A nanobody against a bacterial nucleotidyltransferase, edit by edit

The most distinctive feature of this site is a phenylalanine exposed on a target helix, a greasy, flat side chain that a binder can cover from several directions. The target is a nucleotidyltransferase family protein from Alphaproteobacteria, and the sequence used may be only one domain of it. Enzymes of this family transfer nucleotides onto their substrates. The binder is a nanobody, a single antibody domain that usually makes contact through three loops, CDR1, CDR2 and CDR3. Both the structures and the verdicts here were computed, not measured, so whether any of these designs binds is unknown.

Target: MTEAVSGRQQAHEPATLTNGRPRRHVRPSVLLERYRNEIRSIVTRHRGANPRVFGSVLRGTDTEDSDLDLLVDPGPGQRMTLFDLSAMFCEIEDLLQIPIDVQTTGGMPTRICEQIEREAQPV

Starting nanobody: QVQLQESGGGLVQAGGSLRLSCAASGSTSGISLMGWYRQAPGKEREFVAAIYRSRPTFYADSVKGRFTISRDNAKNTVYLQMNSLKPEDTAVYYCAVLDRSSGYEYYWGQGTQVTVSS

Modelled complex:
Amino acid sequence: MTEAVSGRQQAHEPATLTNGRPRRHVRPSVLLERYRNEIRSIVTRHRGANPRVFGSVLRGTDTEDSDLDLLVDPGPGQRMTLFDLSAMFCEIEDLLQIPIDVQTTGGMPTRICEQIEREAQPV
Amino acid sequence: QVQLQESGGGLVQAGGSLRLSCAASGSTSGISLMGWYRQAPGKEREFVAAIYRSRPTFYADSVKGRFTISRDNAKNTVYLQMNSLKPEDTAVYYCAVLDRSSGYEYYWGQGTQVTVSS
């Protein structure tokens, strides 16, 4: 439930975003390219830094039904919390109108964290 | 420009329940995210839960399954239903909001005391 994506009726309807609206059907890689600076600005103003992509966008396999997976660090000297991550998530979802997964390394198993850190590519 | 008023705190025995409320007033049209933090004596303020519109975003691991955040957008009020309370939940609970219209400023309430006796 922490990655609150509803599975009900996915075969007939787009995924429902946290803001209650149907998603757009645009590849996340396309939106990333167009809105890169806005995403960076959102992350910075909410005590984050160094946004990076992973998952299907990183691998170049994203489709119009893919999520955008983002990893962020706390900003230098900042006490970034889950409230800050919530703000980033909400604002990026509103900006892009596709499903967004915003994570930080502190919430991941160590092995998965090391793999994502090694592979993730800057926004 | 946003004013927050918490209520619903008090003294309760372990295993009991409380419901906190936080009403936002003033220039509320820009409020996007609401949530709760808490601070126990001698500790730093810690995140509890947050909600966007009517959907919770995150809960702290220490409260998952016991606390439920909800929101009445017409009243600009966020609630925290706290069940199965433990002495470790004793803290001052603070409401927090994010206001888009003020350059994404965070606003805090004055806090309400929750005390859970063993």

Numbering runs sequentially along each chain, so it does not follow the usual antibody schemes. The exposed phenylalanine is the target's Phe83. In the starting model it was touched by the binder's Leu33 (CDR1), Ala50 (CDR2), Ala96 and Tyr106 (CDR3), and by Tyr37 and Phe47 from the framework. Around it the target offered a greasy strip (Leu82, Ala87, Phe89, Cys90), acidic residues (Asp84, Glu91, Asp94) and a basic one, Arg79, which formed a salt bridge with the binder's Glu44. The binder's Tyr106 hydrogen-bonded to the target's His46 and Asp84.

1. The first variant carried the edit F58K, in CDR2. It ranked much lower than the starting design, which remained the working design. Phe58 had rested against the target's Leu82, Leu85 and Ser86. With lysine there, the model could not settle on a reliable placement, so no new contacts can be read. The likely cost was swapping a greasy ring for a charged chain beside two leucines.

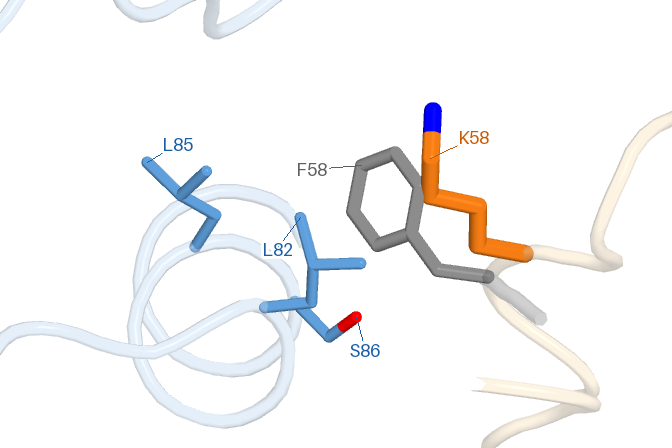
Close-up of F58K, with the old side chain in gray, the new one in orange and the target's Leu82, Leu85 and Ser86 in blue. Dashes in these pictures mark polar contacts in a single prediction; only those that persist from model to model count as bonds in the text.

2. Next came Y52R, also in CDR2. This variant scored above the starting design and became the working design. Tyr52 had touched the target's Asn19 and Cys90 and hydrogen-bonded to Asp94; Arg52 lay against Phe89 and Cys90 instead. The whole pose shifted. The binder's Tyr104 took up a hydrogen bond to Asp94, and Tyr106 added contacts with His46 and Ala87, while Arg55 lost Thr18, Thr57 lost its hydrogen bond to Ser86, and Tyr104 left Arg45. Arginine's long chain probably suits this strip because it can lie along greasy residues and keep its charged end near water.

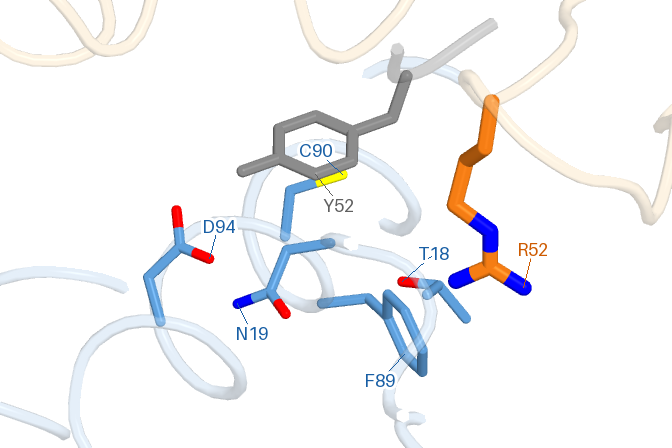
Close-up of Y52R with the target's Thr18, Asn19, Phe89, Cys90 and Asp94.

3. Two edits arrived together, R52I in CDR2 and Y104F in CDR3. By the model, the pair was far less likely to bind than the working design, which was kept. Arg52 had covered Phe89 and Cys90, and Ile52 reached only Phe89. Tyr104 had sat against Glu91 and Asp94 with a hydrogen bond to Asp94; Phe104, which lacks the hydroxyl, turned to Phe83 as the pose moved. Losing that polar contact beside two acids may have hurt, but the pair cannot be separated.

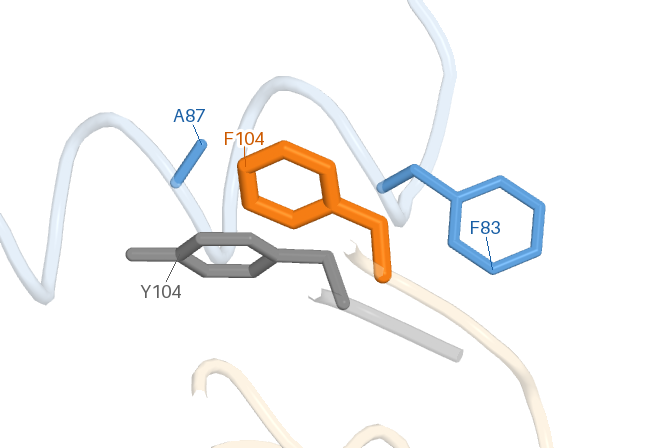
Close-up of Y104F, the old binder laid onto the new pose, with the target's Phe83 and Ala87.

4. R52W put a large aromatic ring at the same CDR2 position. It was computed to be strongly unfavorable, and Arg52 stayed in the working design. Trp52 kept the contact with the target's Cys90 but not the one with Phe89, and elsewhere the binder's Tyr106 let go of His46 and Ala87. A broad, rigid ring seems to fit this spot less well than a slim, flexible chain.

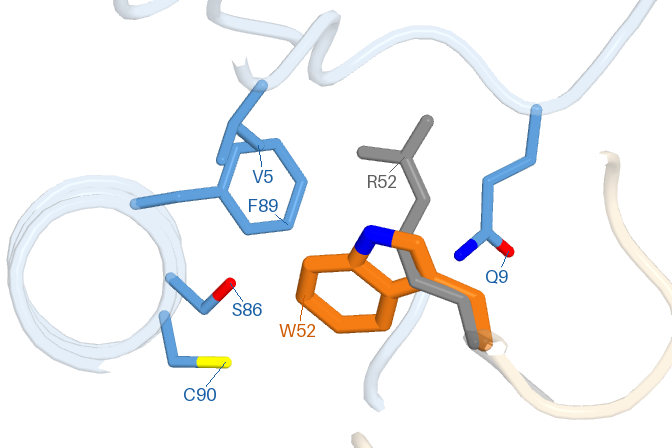
Close-up of R52W, the old binder laid onto the new pose, with the target's Val5, Gln9, Ser86, Phe89 and Cys90.

5. F58K was then tried again, now in the background of Arg52. This time it ranked about level with the working design, which was left unchanged. After the earlier shift in pose, Phe58 only grazed the target's Ser86, and Lys58 rested against Leu82. The phenylalanine probably had little contact left to lose, which would explain why the same edit cost so much less here.

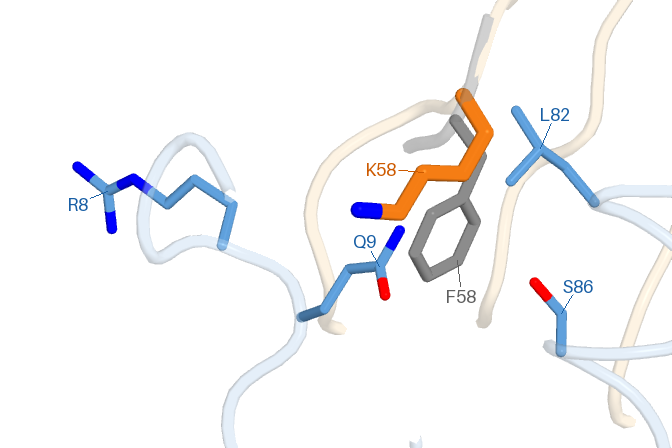
Close-up of F58K in the later background, with the target's Arg8, Gln9, Leu82 and Ser86.

6. G35Q replaced a glycine in CDR1. The variant scored far below the working design and was not carried forward. Gly35 had lightly touched the target's Phe83; Gln35 made an equally faint contact with Ser86, and the nanobody docked in a different pose. Glycine has no side chain, so the added bulk was probably hard to fit so close to Phe83.

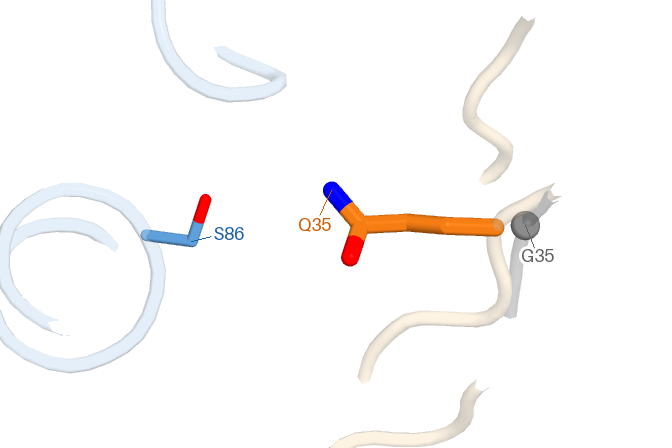
Close-up of G35Q, the old binder laid onto the new pose, with the target's Ser86.

7. R52S shortened the CDR2 residue at position 52 to a small polar one. It ranked much lower, and the working design kept its arginine. Arg52 had covered the target's Phe89 and Cys90, whereas the serine variant gave no placement the model trusted. Serine is probably too short to cover that strip.

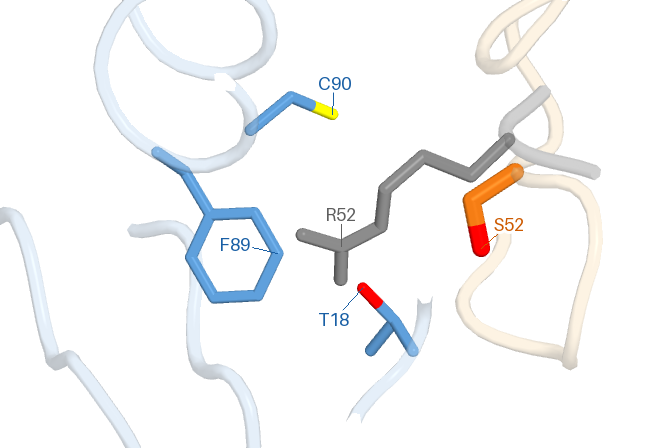
Close-up of R52S with the target's Thr18, Phe89 and Cys90.

8. Y104K changed the CDR3 tyrosine by itself. By the model, it was far less likely to bind, and the working design stood. Tyr104 had leaned on the target's Glu91 and Asp94 and hydrogen-bonded to Asp94. A lysine might be expected to welcome two acids, yet the predicted complex lost its definition. Opposite charge evidently did not replace what the tyrosine provided, perhaps its flat aromatic surface.

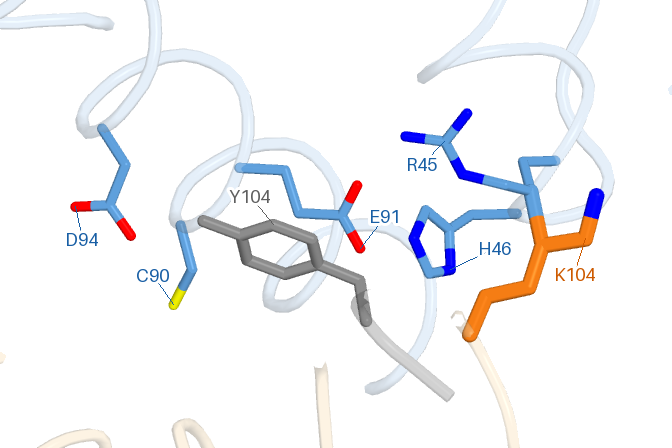
Close-up of Y104K with the target's Arg45, His46, Cys90, Glu91 and Asp94.

9. R100F, in CDR3, was computed to be highly unfavorable, so Arg100 was retained. That arginine had formed a salt bridge with the target's Asp94; Phe100 settled against Cys90 instead. The neighborhood rearranged around it. The binder's Arg52 left Phe89, touched Asn19, and hydrogen-bonded to Thr18 and to the backbone of Cys90, while Tyr104 lost its hydrogen bond to Asp94 and Tyr106 its contact with Ala87. The simplest inference is that an uncharged ring left Asp94 without its partner.

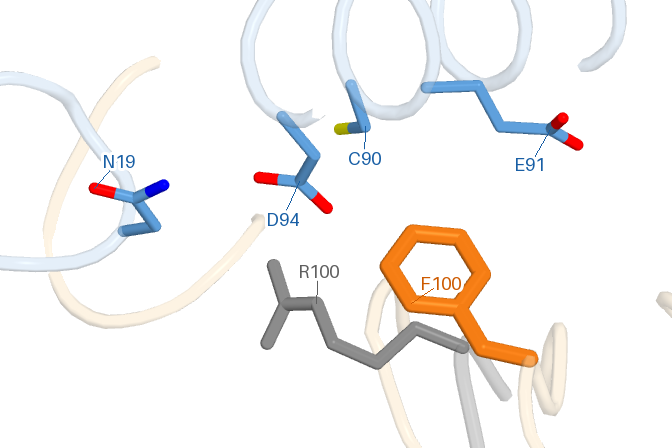
Close-up of R100F with the target's Asn19, Cys90, Glu91 and Asp94.

10. F58D in CDR2 and Y106K in CDR3 were made together. The double variant ranked lower than the working design, though not drastically, and was set aside. Asp58 rested against the target's Leu82, where Phe58 had only brushed Ser86. Tyr106 had hydrogen-bonded to His46 and Asp84 and covered His46, Phe83 and Ala87; Lys106 kept only Phe83 and came close to Arg47, another positive charge. That repulsion may have contributed, but the two edits were not tested apart.

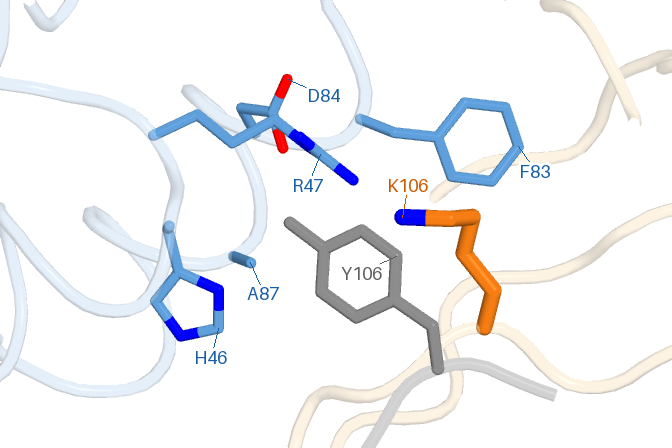
Close-up of Y106K with the target's His46, Arg47, Phe83, Asp84 and Ala87.

11. S54N, in CDR2, scored above the working design and replaced it. Neither Ser54 nor Asn54 held a steady contact with the target, so the contacts do not explain the gain.

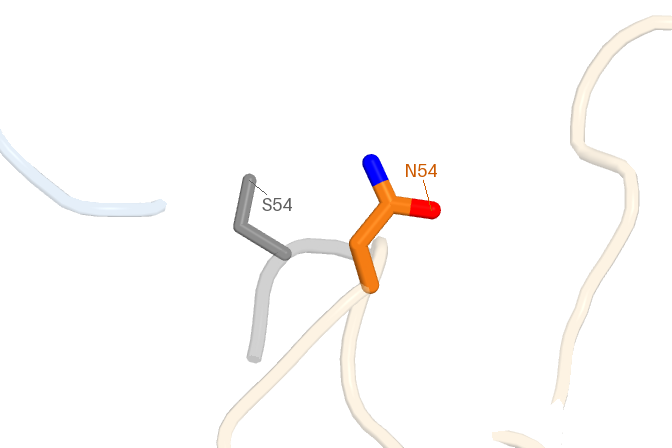
Close-up of S54N, the old binder laid onto the new pose, with no target residue close enough to be drawn.

12. S32R in CDR1 was paired with Y59R in CDR2. The result was about level with the working design, which was kept. Ser32 had just met the target's Cys90, while Arg32 hydrogen-bonded to Thr18, lay against Asn19 and Cys90, and formed salt bridges with Glu93 and Asp94. Position 59 touched Leu82 faintly before and after. Meanwhile the binder's Arg100 lost its salt bridge with Asp94 and Leu33 its contact with Ala87, though Ala50 gained Phe83 and Arg55 gained Thr18. The new arginine appears to have largely traded one charge pairing for another.

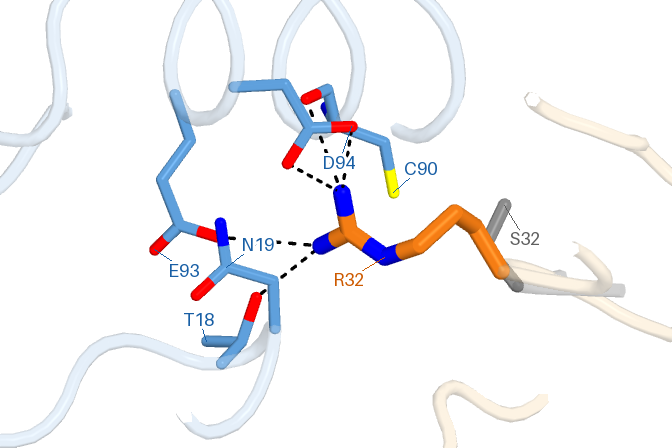
Close-up of S32R with the target's Thr18, Asn19, Cys90, Glu93 and Asp94.

13. G35M in CDR1 and F58Y in CDR2 came as a pair. The variant ranked far lower, and the working design was unchanged. Phe58 had been resting against the target's Leu82 and Gly35 lightly touching Phe83; neither Met35 nor Tyr58 held a steady contact, and the pose was a different one. Bulk at position 35 is a plausible cause, though the pairing leaves that open.

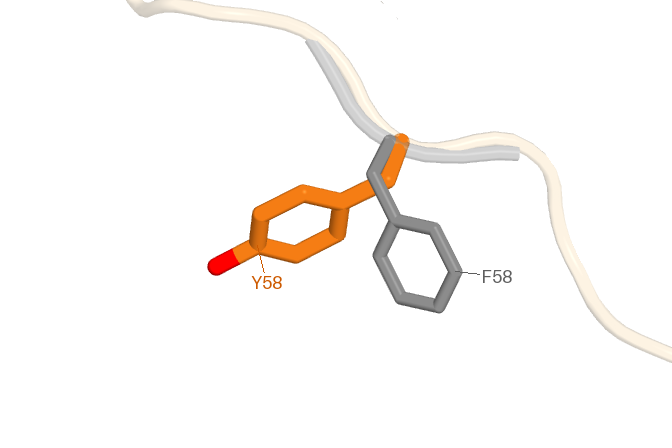
Close-up of F58Y, the old binder laid onto the new pose, with no target residue close enough to be drawn.

14. L98N, in CDR3, was computed to be unfavorable, and Leu98 was kept. The leucine had covered the target's Ala87 and Cys90; Asn98 met Phe83 instead, and the binder's Ala50 also gained Phe83. A polar amide is probably a weaker match than leucine for this greasy patch.

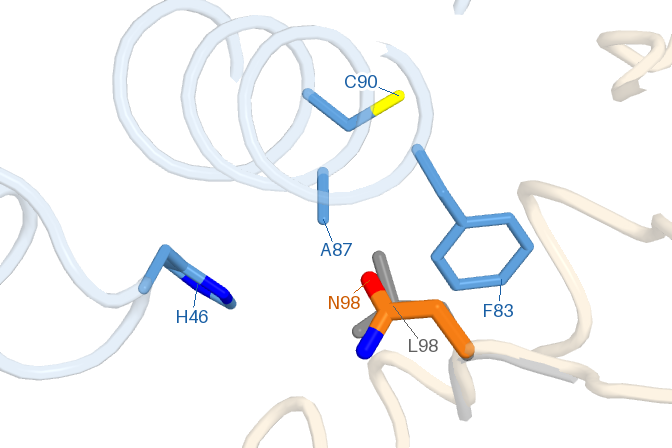
Close-up of L98N with the target's His46, Phe83, Ala87 and Cys90.

15. F58L in CDR2 was combined with V97A in CDR3. By the model, this variant was more likely to bind than the working design, and it took over that role. Leu58 rested against the target's Leu82 just as Phe58 had, and position 97 only skimmed Phe83 either way. The visible gains lay elsewhere: the binder's Glu44 lay closer along Arg79, and Arg55 reached Thr18 and Phe89. Both edits trimmed a side chain, which may have let the neighbors settle, but the credit cannot be divided.

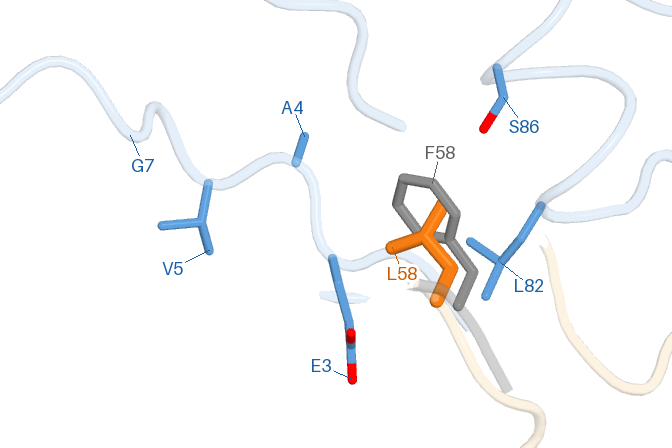
Close-up of F58L with the target's Glu3, Ala4, Val5, Gly7, Leu82 and Ser86.

16. R55I and T57S, both in CDR2, were tried together. The pair scored far below the working design and was not adopted. Arg55 had lain against the target's Thr18 and Phe89, while Ile55 did little more than graze Ser6. Position 57 had no steady contact before or after. The binder's Leu98 gained Phe83, and Arg100 gained Cys90 and a hydrogen bond to Thr18, but Leu33 lost Ala87, Glu44 lost its packing on Arg79, and Phe47 lost Thr81. Isoleucine is probably too short to span what the arginine did.

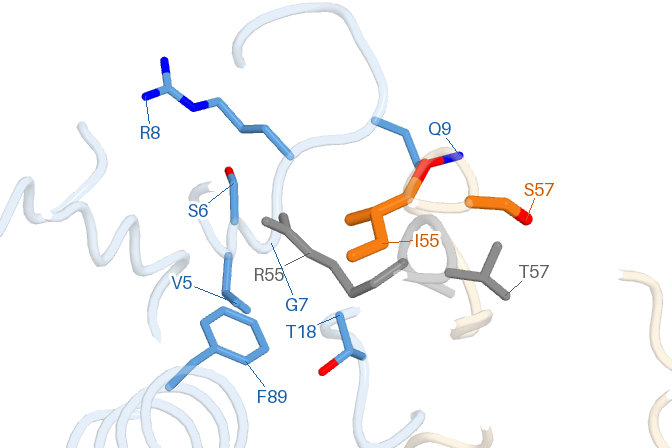
Close-up of R55I and T57S with the target's Val5, Ser6, Gly7, Arg8, Gln9, Thr18 and Phe89.

The best design of the run was therefore the one from variant 15, which carries Y52R, S54N, F58L and V97A and ranks far above the starting nanobody by the model.

Final nanobody: QVQLQESGGGLVQAGGSLRLSCAASGSTSGISLMGWYRQAPGKEREFVAAIRRNRPTLYADSVKGRFTISRDNAKNTVYLQMNSLKPEDTAVYYCAALDRSSGYEYYWGQGTQVTVSS

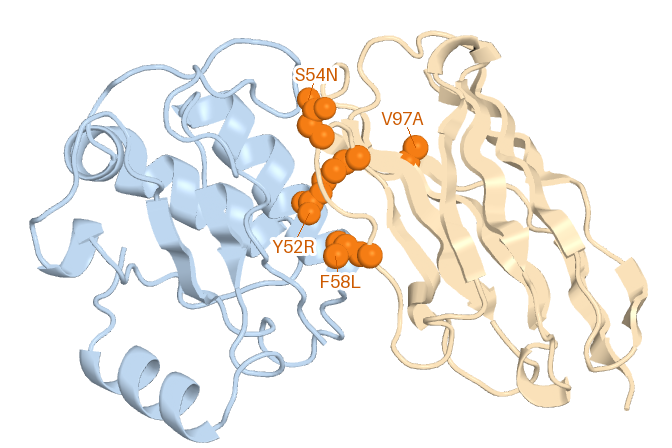
The whole final complex, target in pale blue and binder in pale orange, with the side chains that differ from the start shown as orange spheres.

What does this target want from a binder? The predictions favor a greasy center with a polar, charge-matched rim. At the center, the binder's Leu33, Tyr37, Phe47, Ala96 and Tyr106 gather on the target's Phe83, and Leu98 covers Ala87. Replacing Leu98 with asparagine ranked lower, so a greasy side chain is favored there. Position 35, beside this core, seems to need glycine: glutamine alone fared badly, as did methionine, though the latter came with a second edit.

At the rim, the predictions favor arginine at position 52, lying along Phe89 and Cys90. Tyrosine, tryptophan and serine all ranked lower, as did isoleucine in a pair. Arg100 is best kept for its salt bridge with Asp94, and Tyr104 for its contacts with Glu91 and Asp94, since neither lysine nor, in a pair, phenylalanine replaced it. Tyr106 and Arg55 also look worth keeping, with less certainty, because each was changed only alongside another residue. On the framework side, Glu44 pairs with Arg79, although that position was never varied.

Position 58 depends on its surroundings. Lysine was costly in the starting pose and neutral later, and leucine appeared in the best design, though together with V97A. The benefit of S54N remains unexplained, and an extra arginine at position 32, tested with Y59R, brought no net gain. What the predictions advise against is bulk at position 35, short side chains at position 52, loss of the positive charge at position 100, and the assumption that any positive charge near the target's acids will help.